Target, the transcriptional repressor NrdR: MLCPNCHQNASRVIDSRPTDEGRTIRRRRECENCGYRFTTFERVEQSPLLVIKNDGTREAFSREKILNGVAAACQKRPVTSEQLNKLVDNVENRIRAKGVSEIYSKEIGELVMDQLADIDDVAYIRFASIYRQFTDMSSFMKTMEDMMDRHSKAK

Starting design, a 65-residue minibinder: SMRERIKKSLPMMIASLIRLLELMTDAPDEETKERIDRILRRRMKIYEAIFEEMMREAEEEEAAQ

This is the structural model for those sequences.
């Protein structure tokens, strides 16, 4: 492991602890050349998760792309970066729990919608208007009415 | 064609409804929120009726071809 400070390949592990429910090993390392201490994370290499786009092309799953899309829908909404990151983590966890190597972008969008429904109504509808690509008013109205009915029934 | 007008109009109508929802959600008091809610629900009904008429006209245009 190259030292981030002096770039010599001379580090030793001084502490190891499981994190992320045992899926990751957090290691504290010390450079034997310069004494610099740093942290590394070890995890099982996972097969690439592929996203099947609307046009049939495949691209690698990107946490950043999902986060950017949700952040755009939450623009000027009272939604914290902690809430956004948690949302994306939950979406990724649900996808990986399916045990699949490929997923349709539409399915990702629905998982995001499920999370946004409990966070912010405006962000929810903004995301829906972009992601579902409504081609008729009836479909959009159903989405609006379902959201508004949930709101009016909320304690 | 009417189909092309529908394709242009639908995003604009959706954006208008989303803007009203945002104004309602961010309203400073309950009275203002209730007033905007009534405007939003009325506009939803109007836009649904307009869209249905536009679809009927599009079907008539296509049947005449």
């Amino acid at each position: 492991m190259l030292c981030p400070n002096c770039h010599q390949n001379a580090s030793r592990v001084i502490d190891s602890r499981p994190t992320d429910e045992g899926r990751t090993i957090r290691r504290r390392r010390e450079c034997e050349n310069c004494g610099y201490r740093f942290t590394t994370f070890e995890r099982v290499e996972q097969s690439p998760l592929l996203v099947i786009k609307n046009d049939g092309t495949r691209e690698a799953f990107s946490r950043e792309k999902i986060l950017n899309g949700v952040a755009a829908a939450c623009q000027k909404r009272p939604v914290t970066s902690e809430q956004l990151n948690k949302l994306v983590d939950n979406v990724e966890n649900r996808i990986r729990a399916k045990g699949v190597s490929e997923i349709y972008s539409k399915e990702i969008g629905e998982l995001v919608m499920d999370q946004l429904a409990d966070i912010d109504d405006v962000a929810y509808i903004r995301f829906a208007s972009i992601y579902r690509q409504f081609t008729d008013m009836s479909s959009f109205m159903k989405t609006m009415e379902d959201m508004m009915d949930r709101h009016s029934k909320a304690k | 064609s009417m189909r092309e007008r529908i394709k242009k109009s639908l995003p604009m109508m959706i954006a208008s409804l989303i803007r009203l929802l945002e104004l309602m959600t961010d309203a400073p008091d309950e009275e203002t929120k209730e007033r905007i809610d009534r405007i939003l629900r009325r506009r939803m009904k109007i836009y649904e009726a307009i869209f249905e008429e536009m679809m009927r006209e599009a079907e008539e245009e296509e049947a005449a071809q």

The site was a mostly helical, methionine-rich surface of the target spanning Asp121 to Met148, together with the loop residue Arg77. The binder lay against it with two helices. All structures and binding effects described here were computed, and none was measured in an experiment. Each variant was made from the working design, meaning the best binder so far, and compared with it.

The first variant changed Leu17 to His in the binder's first helix, where leucine had rested against the target's Phe140 and Met141. It was predicted to perform far worse than the working design. No reliable bound structure emerged, probably because a polar ring is a poor partner for these nonpolar side chains.

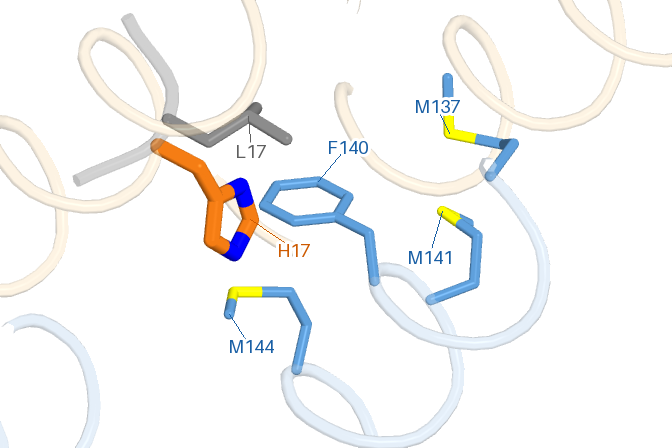
Leu17 to His near the target's Met137, Phe140, Met141 and Met144, with the old side chain gray, the new one orange and target residues blue. In every panel, a dashed line is a polar contact in that particular model; the text counts only contacts that most of the models share.

Pro11 to Ala, in the first helix, was paired with Asp37 to Glu, in the second. Pro11 had no lasting target contact, and Asp37 only grazed the target's Met148. Together the mutations were predicted to favor binding, and both entered the working design. The longer Glu37 lay against Met148, Ala11 stayed off the target, and the binder's Ile14 lost contact with Phe134. Added reach or a steadier helix without proline could explain the gain, but neither mutation was tried alone.

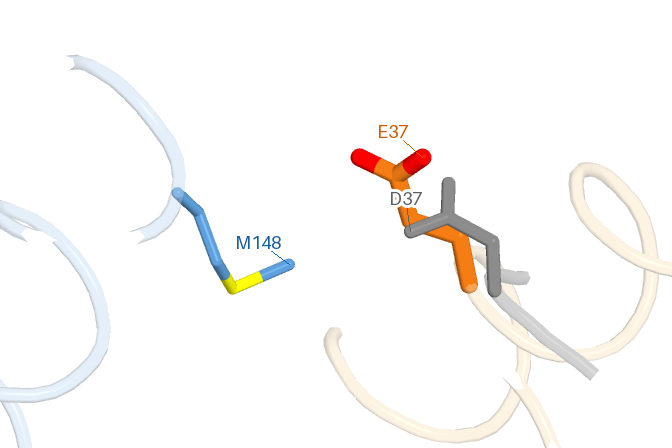
Asp37 to Glu beside the target's Met148.

Leu10 to His replaced a first-helix residue that touched the target's Thr135, Asp136 and Met137. Predicted affinity fell sharply. Histidine hydrogen-bonded to the backbone of the target's Phe134 but lost Asp136, while the binder's Glu48 picked up Met141. The new bond apparently could not make up for leucine's nonpolar fit.

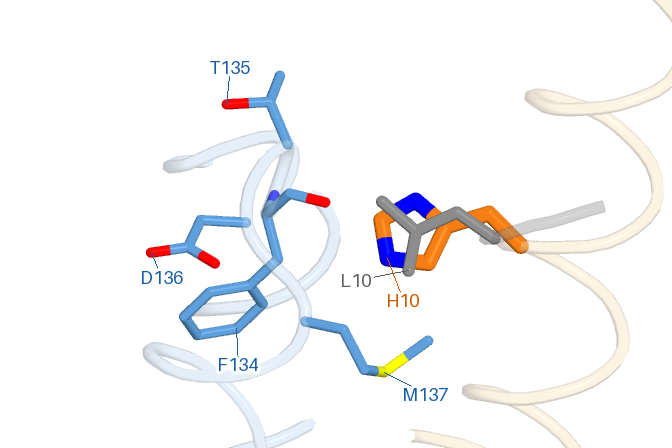
Leu10 to His with the target's Phe134, Thr135, Asp136 and Met137.

Leu10 to Tyr put a larger ring against the same stretch. This variant was predicted to bind worse. Tyrosine made the same backbone bond but lost the target's Thr135 and Asp136; the binder's Phe51 also left Asp136, and Ile14 gained Met137. Both rings seemed to suit this spot less well than leucine.

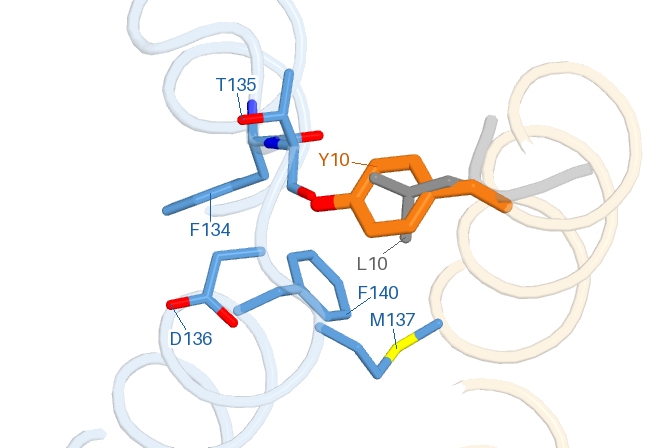
Leu10 to Tyr with the target's Phe134 through Met137 and Phe140.

Met44 to Asn and Phe51 to Trp altered the second helix. Met44 had spanned the target's Met141, Met144 and Glu145, and Phe51 had covered Asp136 and Met137. In the model, this mutant looked like a large step backward. Trp51 added Thr135, but Asn44 kept only Met141. The short, polar asparagine was a plausible cause, though tryptophan's bulk could also have contributed.

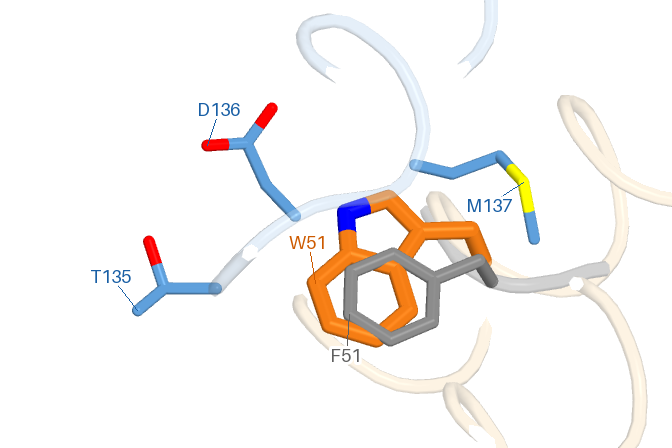
Phe51 to Trp beside the target's Thr135, Asp136 and Met137.

Ile14 to Leu moved the branch point of a first-helix side chain that sat on the target's Phe140. The variant was computed to perform far worse than the working design. Leu14 kept Phe140 and reached Met137, while the binder's Leu10 lost Asp136. These small shifts did not explain so large a drop.

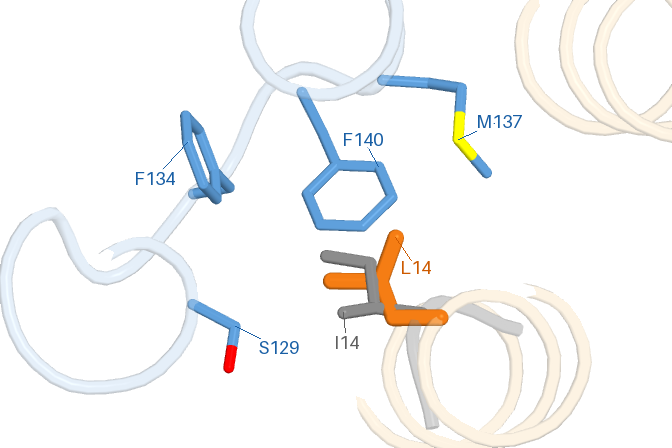
Ile14 to Leu among the target's Ser129, Phe134, Met137 and Phe140.

Ile18 to Lys came with Leu40 to Met. Ile18, in the first helix, had contacted the target's Ile125 and Arg126; Leu40, in the second, had contacted Met144 and Met148. The pair was predicted to disfavor binding strongly, and the binder could not be placed with confidence. A positive charge between Ile125 and the positive Arg126 was the likelier problem, although the mutations were not separated.

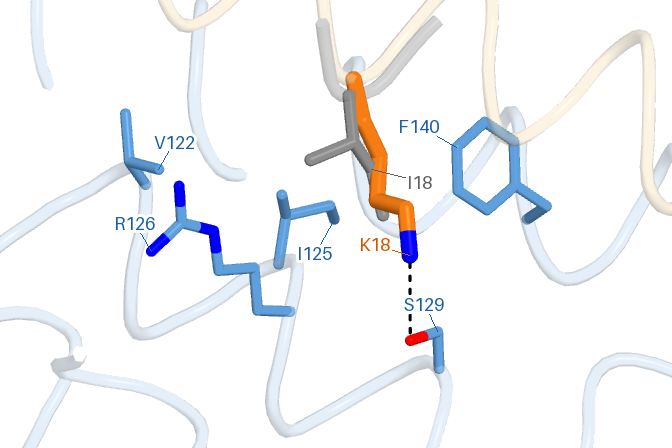
Ile18 to Lys near the target's Val122, Ile125, Arg126, Ser129 and Phe140.

Ile18 to Leu kept the residue facing the target's Ile125 and Arg126 nonpolar. Modelled affinity fell. Leucine touched the same partners, so the contacts offered no explanation; isoleucine's shape may simply have fitted better.

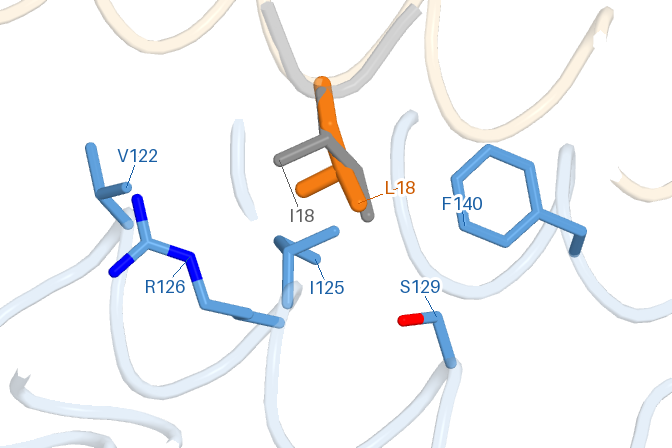
Ile18 to Leu near the target's Val122, Ile125, Arg126, Ser129 and Phe140.

Glu22 to Asp was combined with Leu40 to Ile. From the first helix, Glu22 had formed salt bridges with the target's Arg77 and Arg126 and leaned on Val122, while Leu40 met Met144 and Met148. The variant was expected to bind far worse and had no dependable pose. Aspartate may have been too short to reach the arginines, or isoleucine the wrong shape for the methionines.

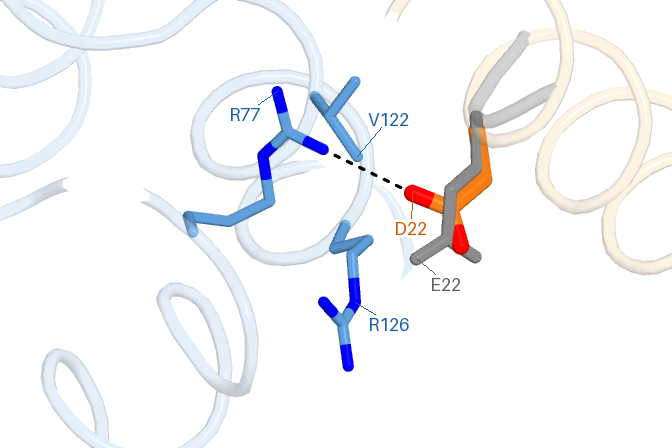
Glu22 to Asp with the target's Arg77, Val122 and Arg126.

Ile14 to Val and Glu22 to Asp shortened the residues facing the target's Phe140 and the two arginines, respectively. By prediction, this was a major setback. Again no trustworthy complex formed. The recurrence cast suspicion on Asp22, but valine could also have left a gap over Phe140.

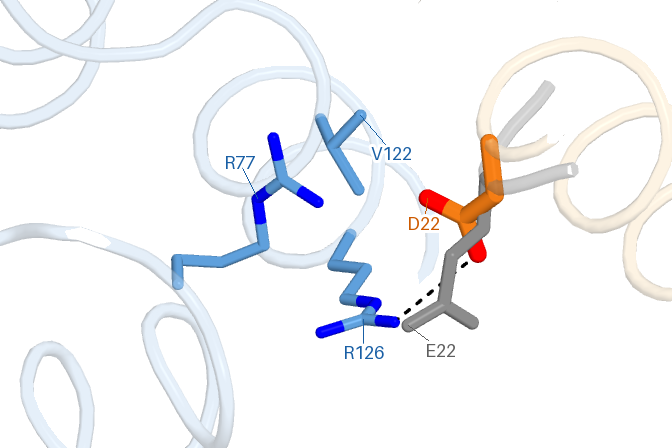
Glu22 to Asp, from the variant with Val14, facing the target's Arg77, Val122 and Arg126.

Met44 to Ile changed the residue lying across the target's Met141, Met144 and Glu145. Its predicted performance was far below that of the working design. Ile44 kept only Met141, the binder's Arg41 lost Met148, and Ile14 regained Phe134. Isoleucine lost the same partners that asparagine had, suggesting that methionine's length and flexibility mattered as well as its nonpolar character.

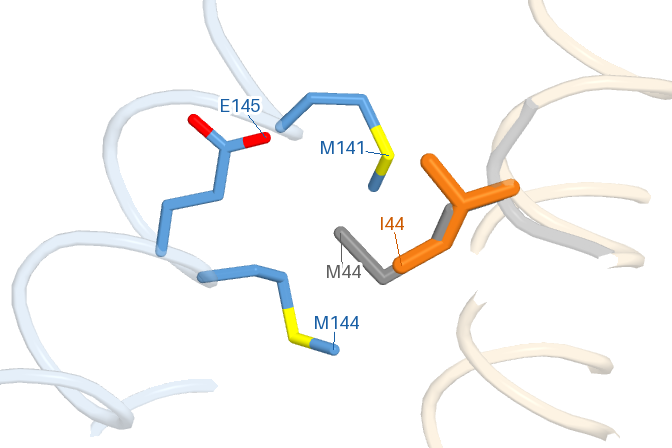
Met44 to Ile against the target's Met141, Met144 and Glu145.

Leu21 to Ser replaced a first-helix residue nestled among the target's Val122, Ile125, Met144 and Met147. The mutation disfavored binding in the model. Serine only brushed those residues, and the binder's Glu22 lost its bridge to Arg77, though Ile14 regained Phe134. The small hydroxyl side chain probably left a hydrophobic pocket underfilled.

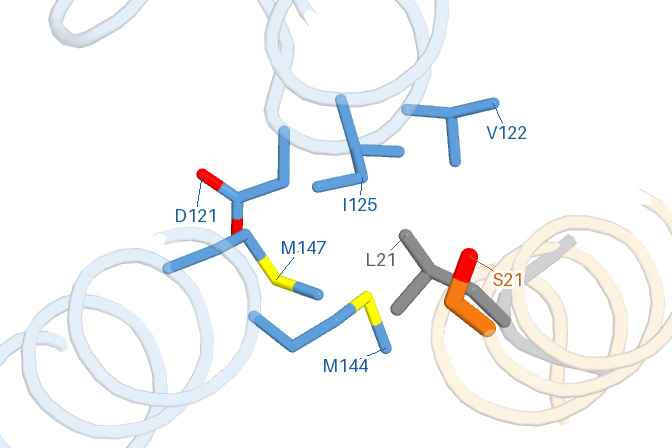
Leu21 to Ser among the target's Asp121, Val122, Ile125, Met144 and Met147.

Ile18 to Leu, opposite the target's Ile125 and Arg126, was then paired with Glu52 to Asp, at a second-helix residue that skimmed Ser138. Computed affinity fell. Leu18 kept both partners, and Asp52 made no persistent contact. The result resembled that of Leu18 alone, so position 52 probably mattered little.

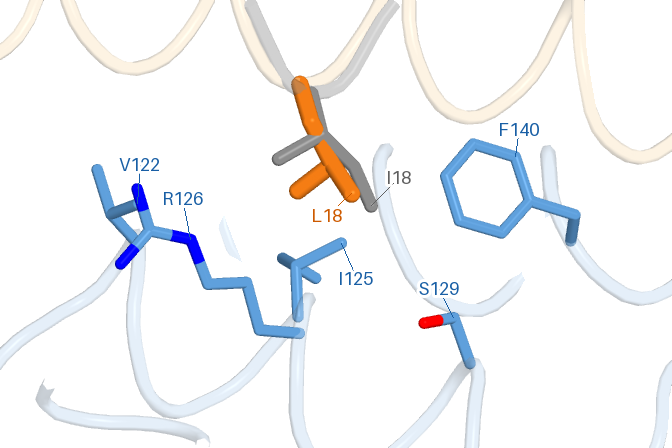
Ile18 to Leu, from the variant with Asp52, near the target's Val122, Ile125, Arg126, Ser129 and Phe140.

Glu22 to Ile removed the charge that paired with the target's Arg77 and Arg126. This variant was predicted to bind far worse, with no well-defined placement. Isoleucine might suit the neighboring Val122 but cannot form salt bridges. As a single mutation, it showed that the model depended on this glutamate.

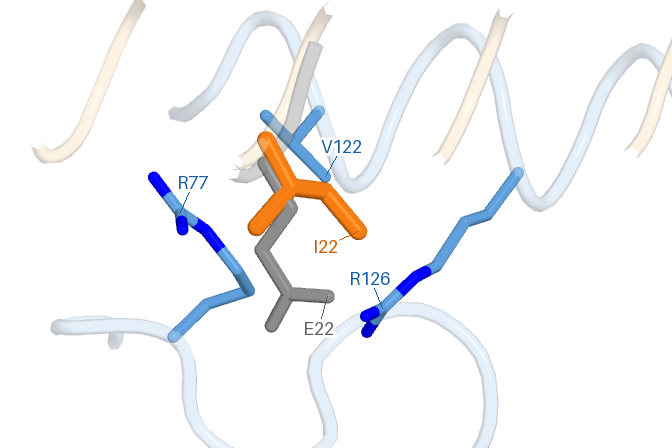
Glu22 to Ile with the target's Arg77, Val122 and Arg126.

Thr25 to Gly took away a first-helix side chain that touched the target's Val122. The modelled mutant looked like a big step backward. Glycine had no stable contact, the binder's Leu21 lost Met144, and both Glu22 and Asp26 lost their bridges to Arg77. Glycine may have loosened this end of the helix, spreading the damage to its neighbors.

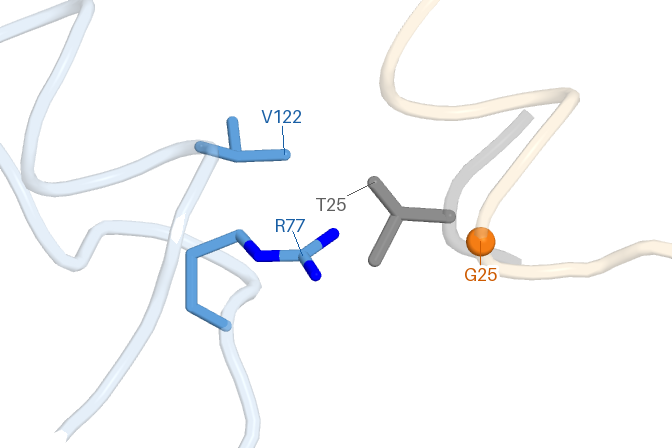
Thr25 to Gly near the target's Arg77 and Val122.

Leu40 to Glu and Arg41 to Gln changed adjacent second-helix residues. Both had touched the target's Met148, and Leu40 also touched Met144. The variant was predicted to perform far worse than the working design and yielded no credible complex. Burying a carboxylate against methionines was probably costly, but the loss of Arg41 may have shared the blame.

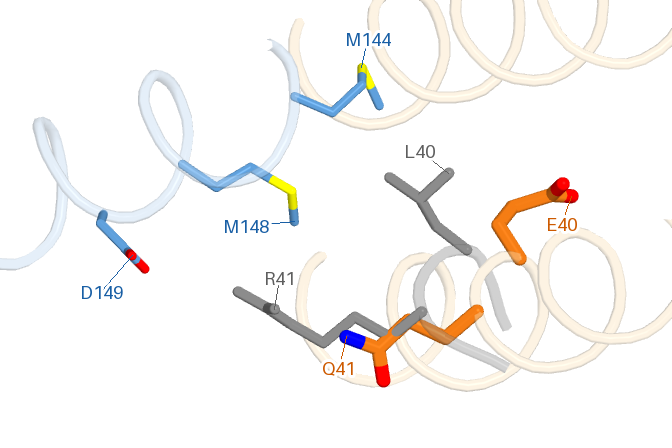
Leu40 to Glu and Arg41 to Gln, overlaid on the earlier design's pose, near the target's Met144, Met148 and Asp149.

Glu22 to Met and Phe51 to Leu replaced the partner of the target's arginines and the ring over its Asp136 and Met137. The combination was computed to disfavor binding heavily, leaving the pose uncertain. Methionine, like isoleucine, lacks the charge for salt bridges, which could account for the result; the effect of Leu51 remained unknown.

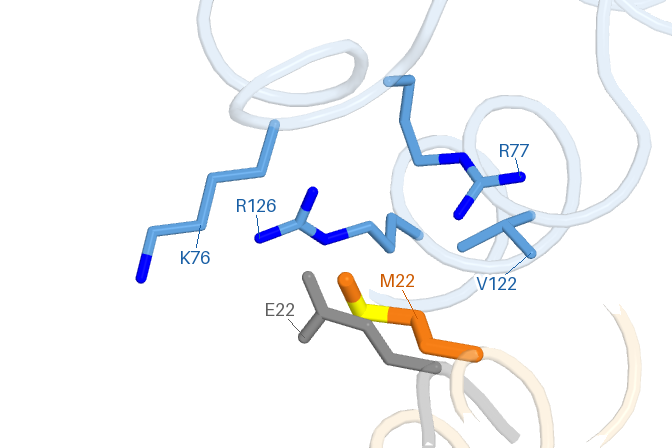
Glu22 to Met with the target's Lys76, Arg77, Val122 and Arg126.

Glu30 to Ile changed a second-helix residue that only just reached the target's Lys155. Predicted affinity held about steady, and the mutation was not kept. Isoleucine had no regular target contact, suggesting that this peripheral position contributed little.

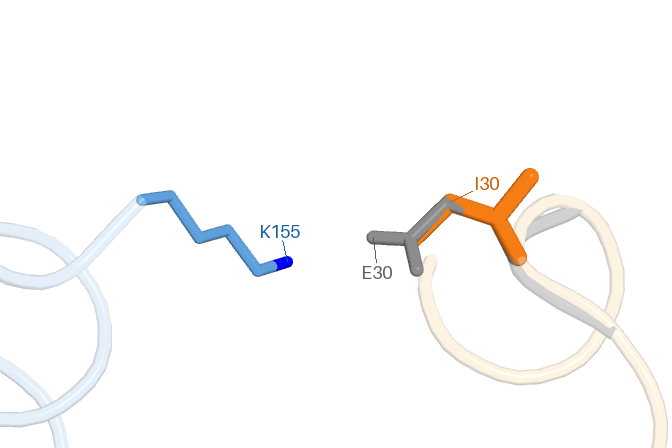
Glu30 to Ile near the target's Lys155.

Glu48 to Leu replaced a second-helix residue that hydrogen-bonded to the target's Ser138. The variant was predicted to bind better and became the working design. Leucine settled against the target's Met137, Ser138 and Met141, and the binder's Tyr47 gained Met137, although Leu17 lost Met141. Covering the methionines with a nonpolar side chain apparently outweighed the lost hydrogen bond.

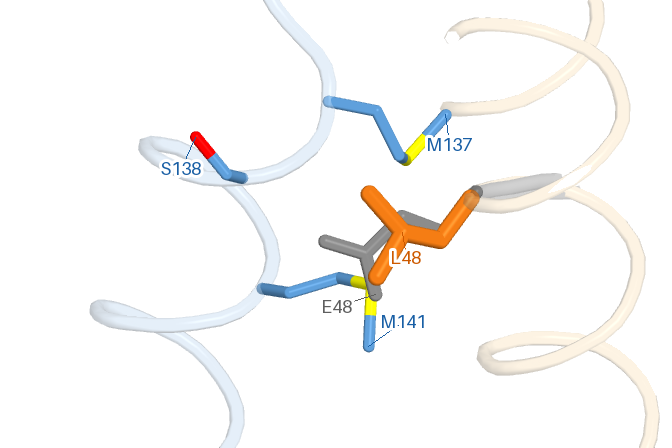
Glu48 to Leu against the target's Met137, Ser138 and Met141.

The best design overall carried Pro11 to Ala, Asp37 to Glu and Glu48 to Leu. It was predicted to bind better than the starting design, with a confidently modelled interface.

Final design: SMRERIKKSLAMMIASLIRLLELMTDAPDEETKERIERILRRRMKIYLAIFEEMMREAEEEEAAQ

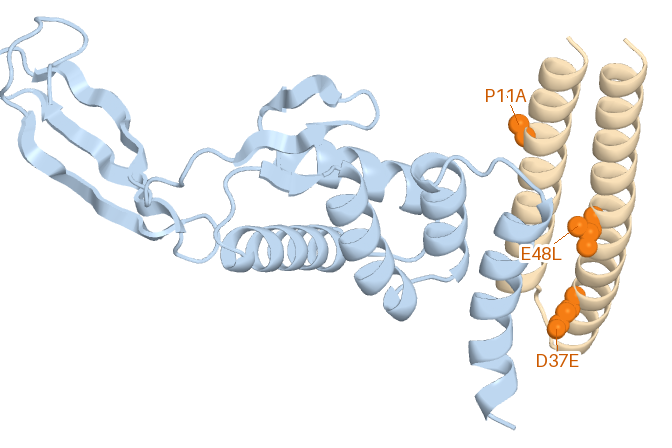
The final complex, with the target pale blue, the binder pale orange and side chains that differ from the start as orange spheres.

For this target, the predictions favored a broad nonpolar face with closely fitted side chains. On the binder's first helix, that meant Leu10 at the target's Thr135 to Met137, Ile14 and Leu17 on Phe140, Ile18 on Ile125 and Arg126, and Leu21 in the pocket by Val122. On the second, they favored the long, flexible Met44 and a nonpolar Leu48 against the target's methionines. The binder's Leu40, Arg41 and Phe51 also stayed, though they were only changed in pairs, and Ala11 and Glu37 were favored together.

The target's arginines called for acidic partners. In the final model the binder's Glu22 bridged to Arg126 and Asp26 to Arg77, with Thr25 nearby on Val122. The predictions argued against polar residues in the nonpolar core, rings at binder position 10, a shorter or uncharged residue at 22, and glycine at 25. Even swapping isoleucine for leucine at 14 or 18 lowered predicted affinity, so shape appeared to matter along with hydrophobicity.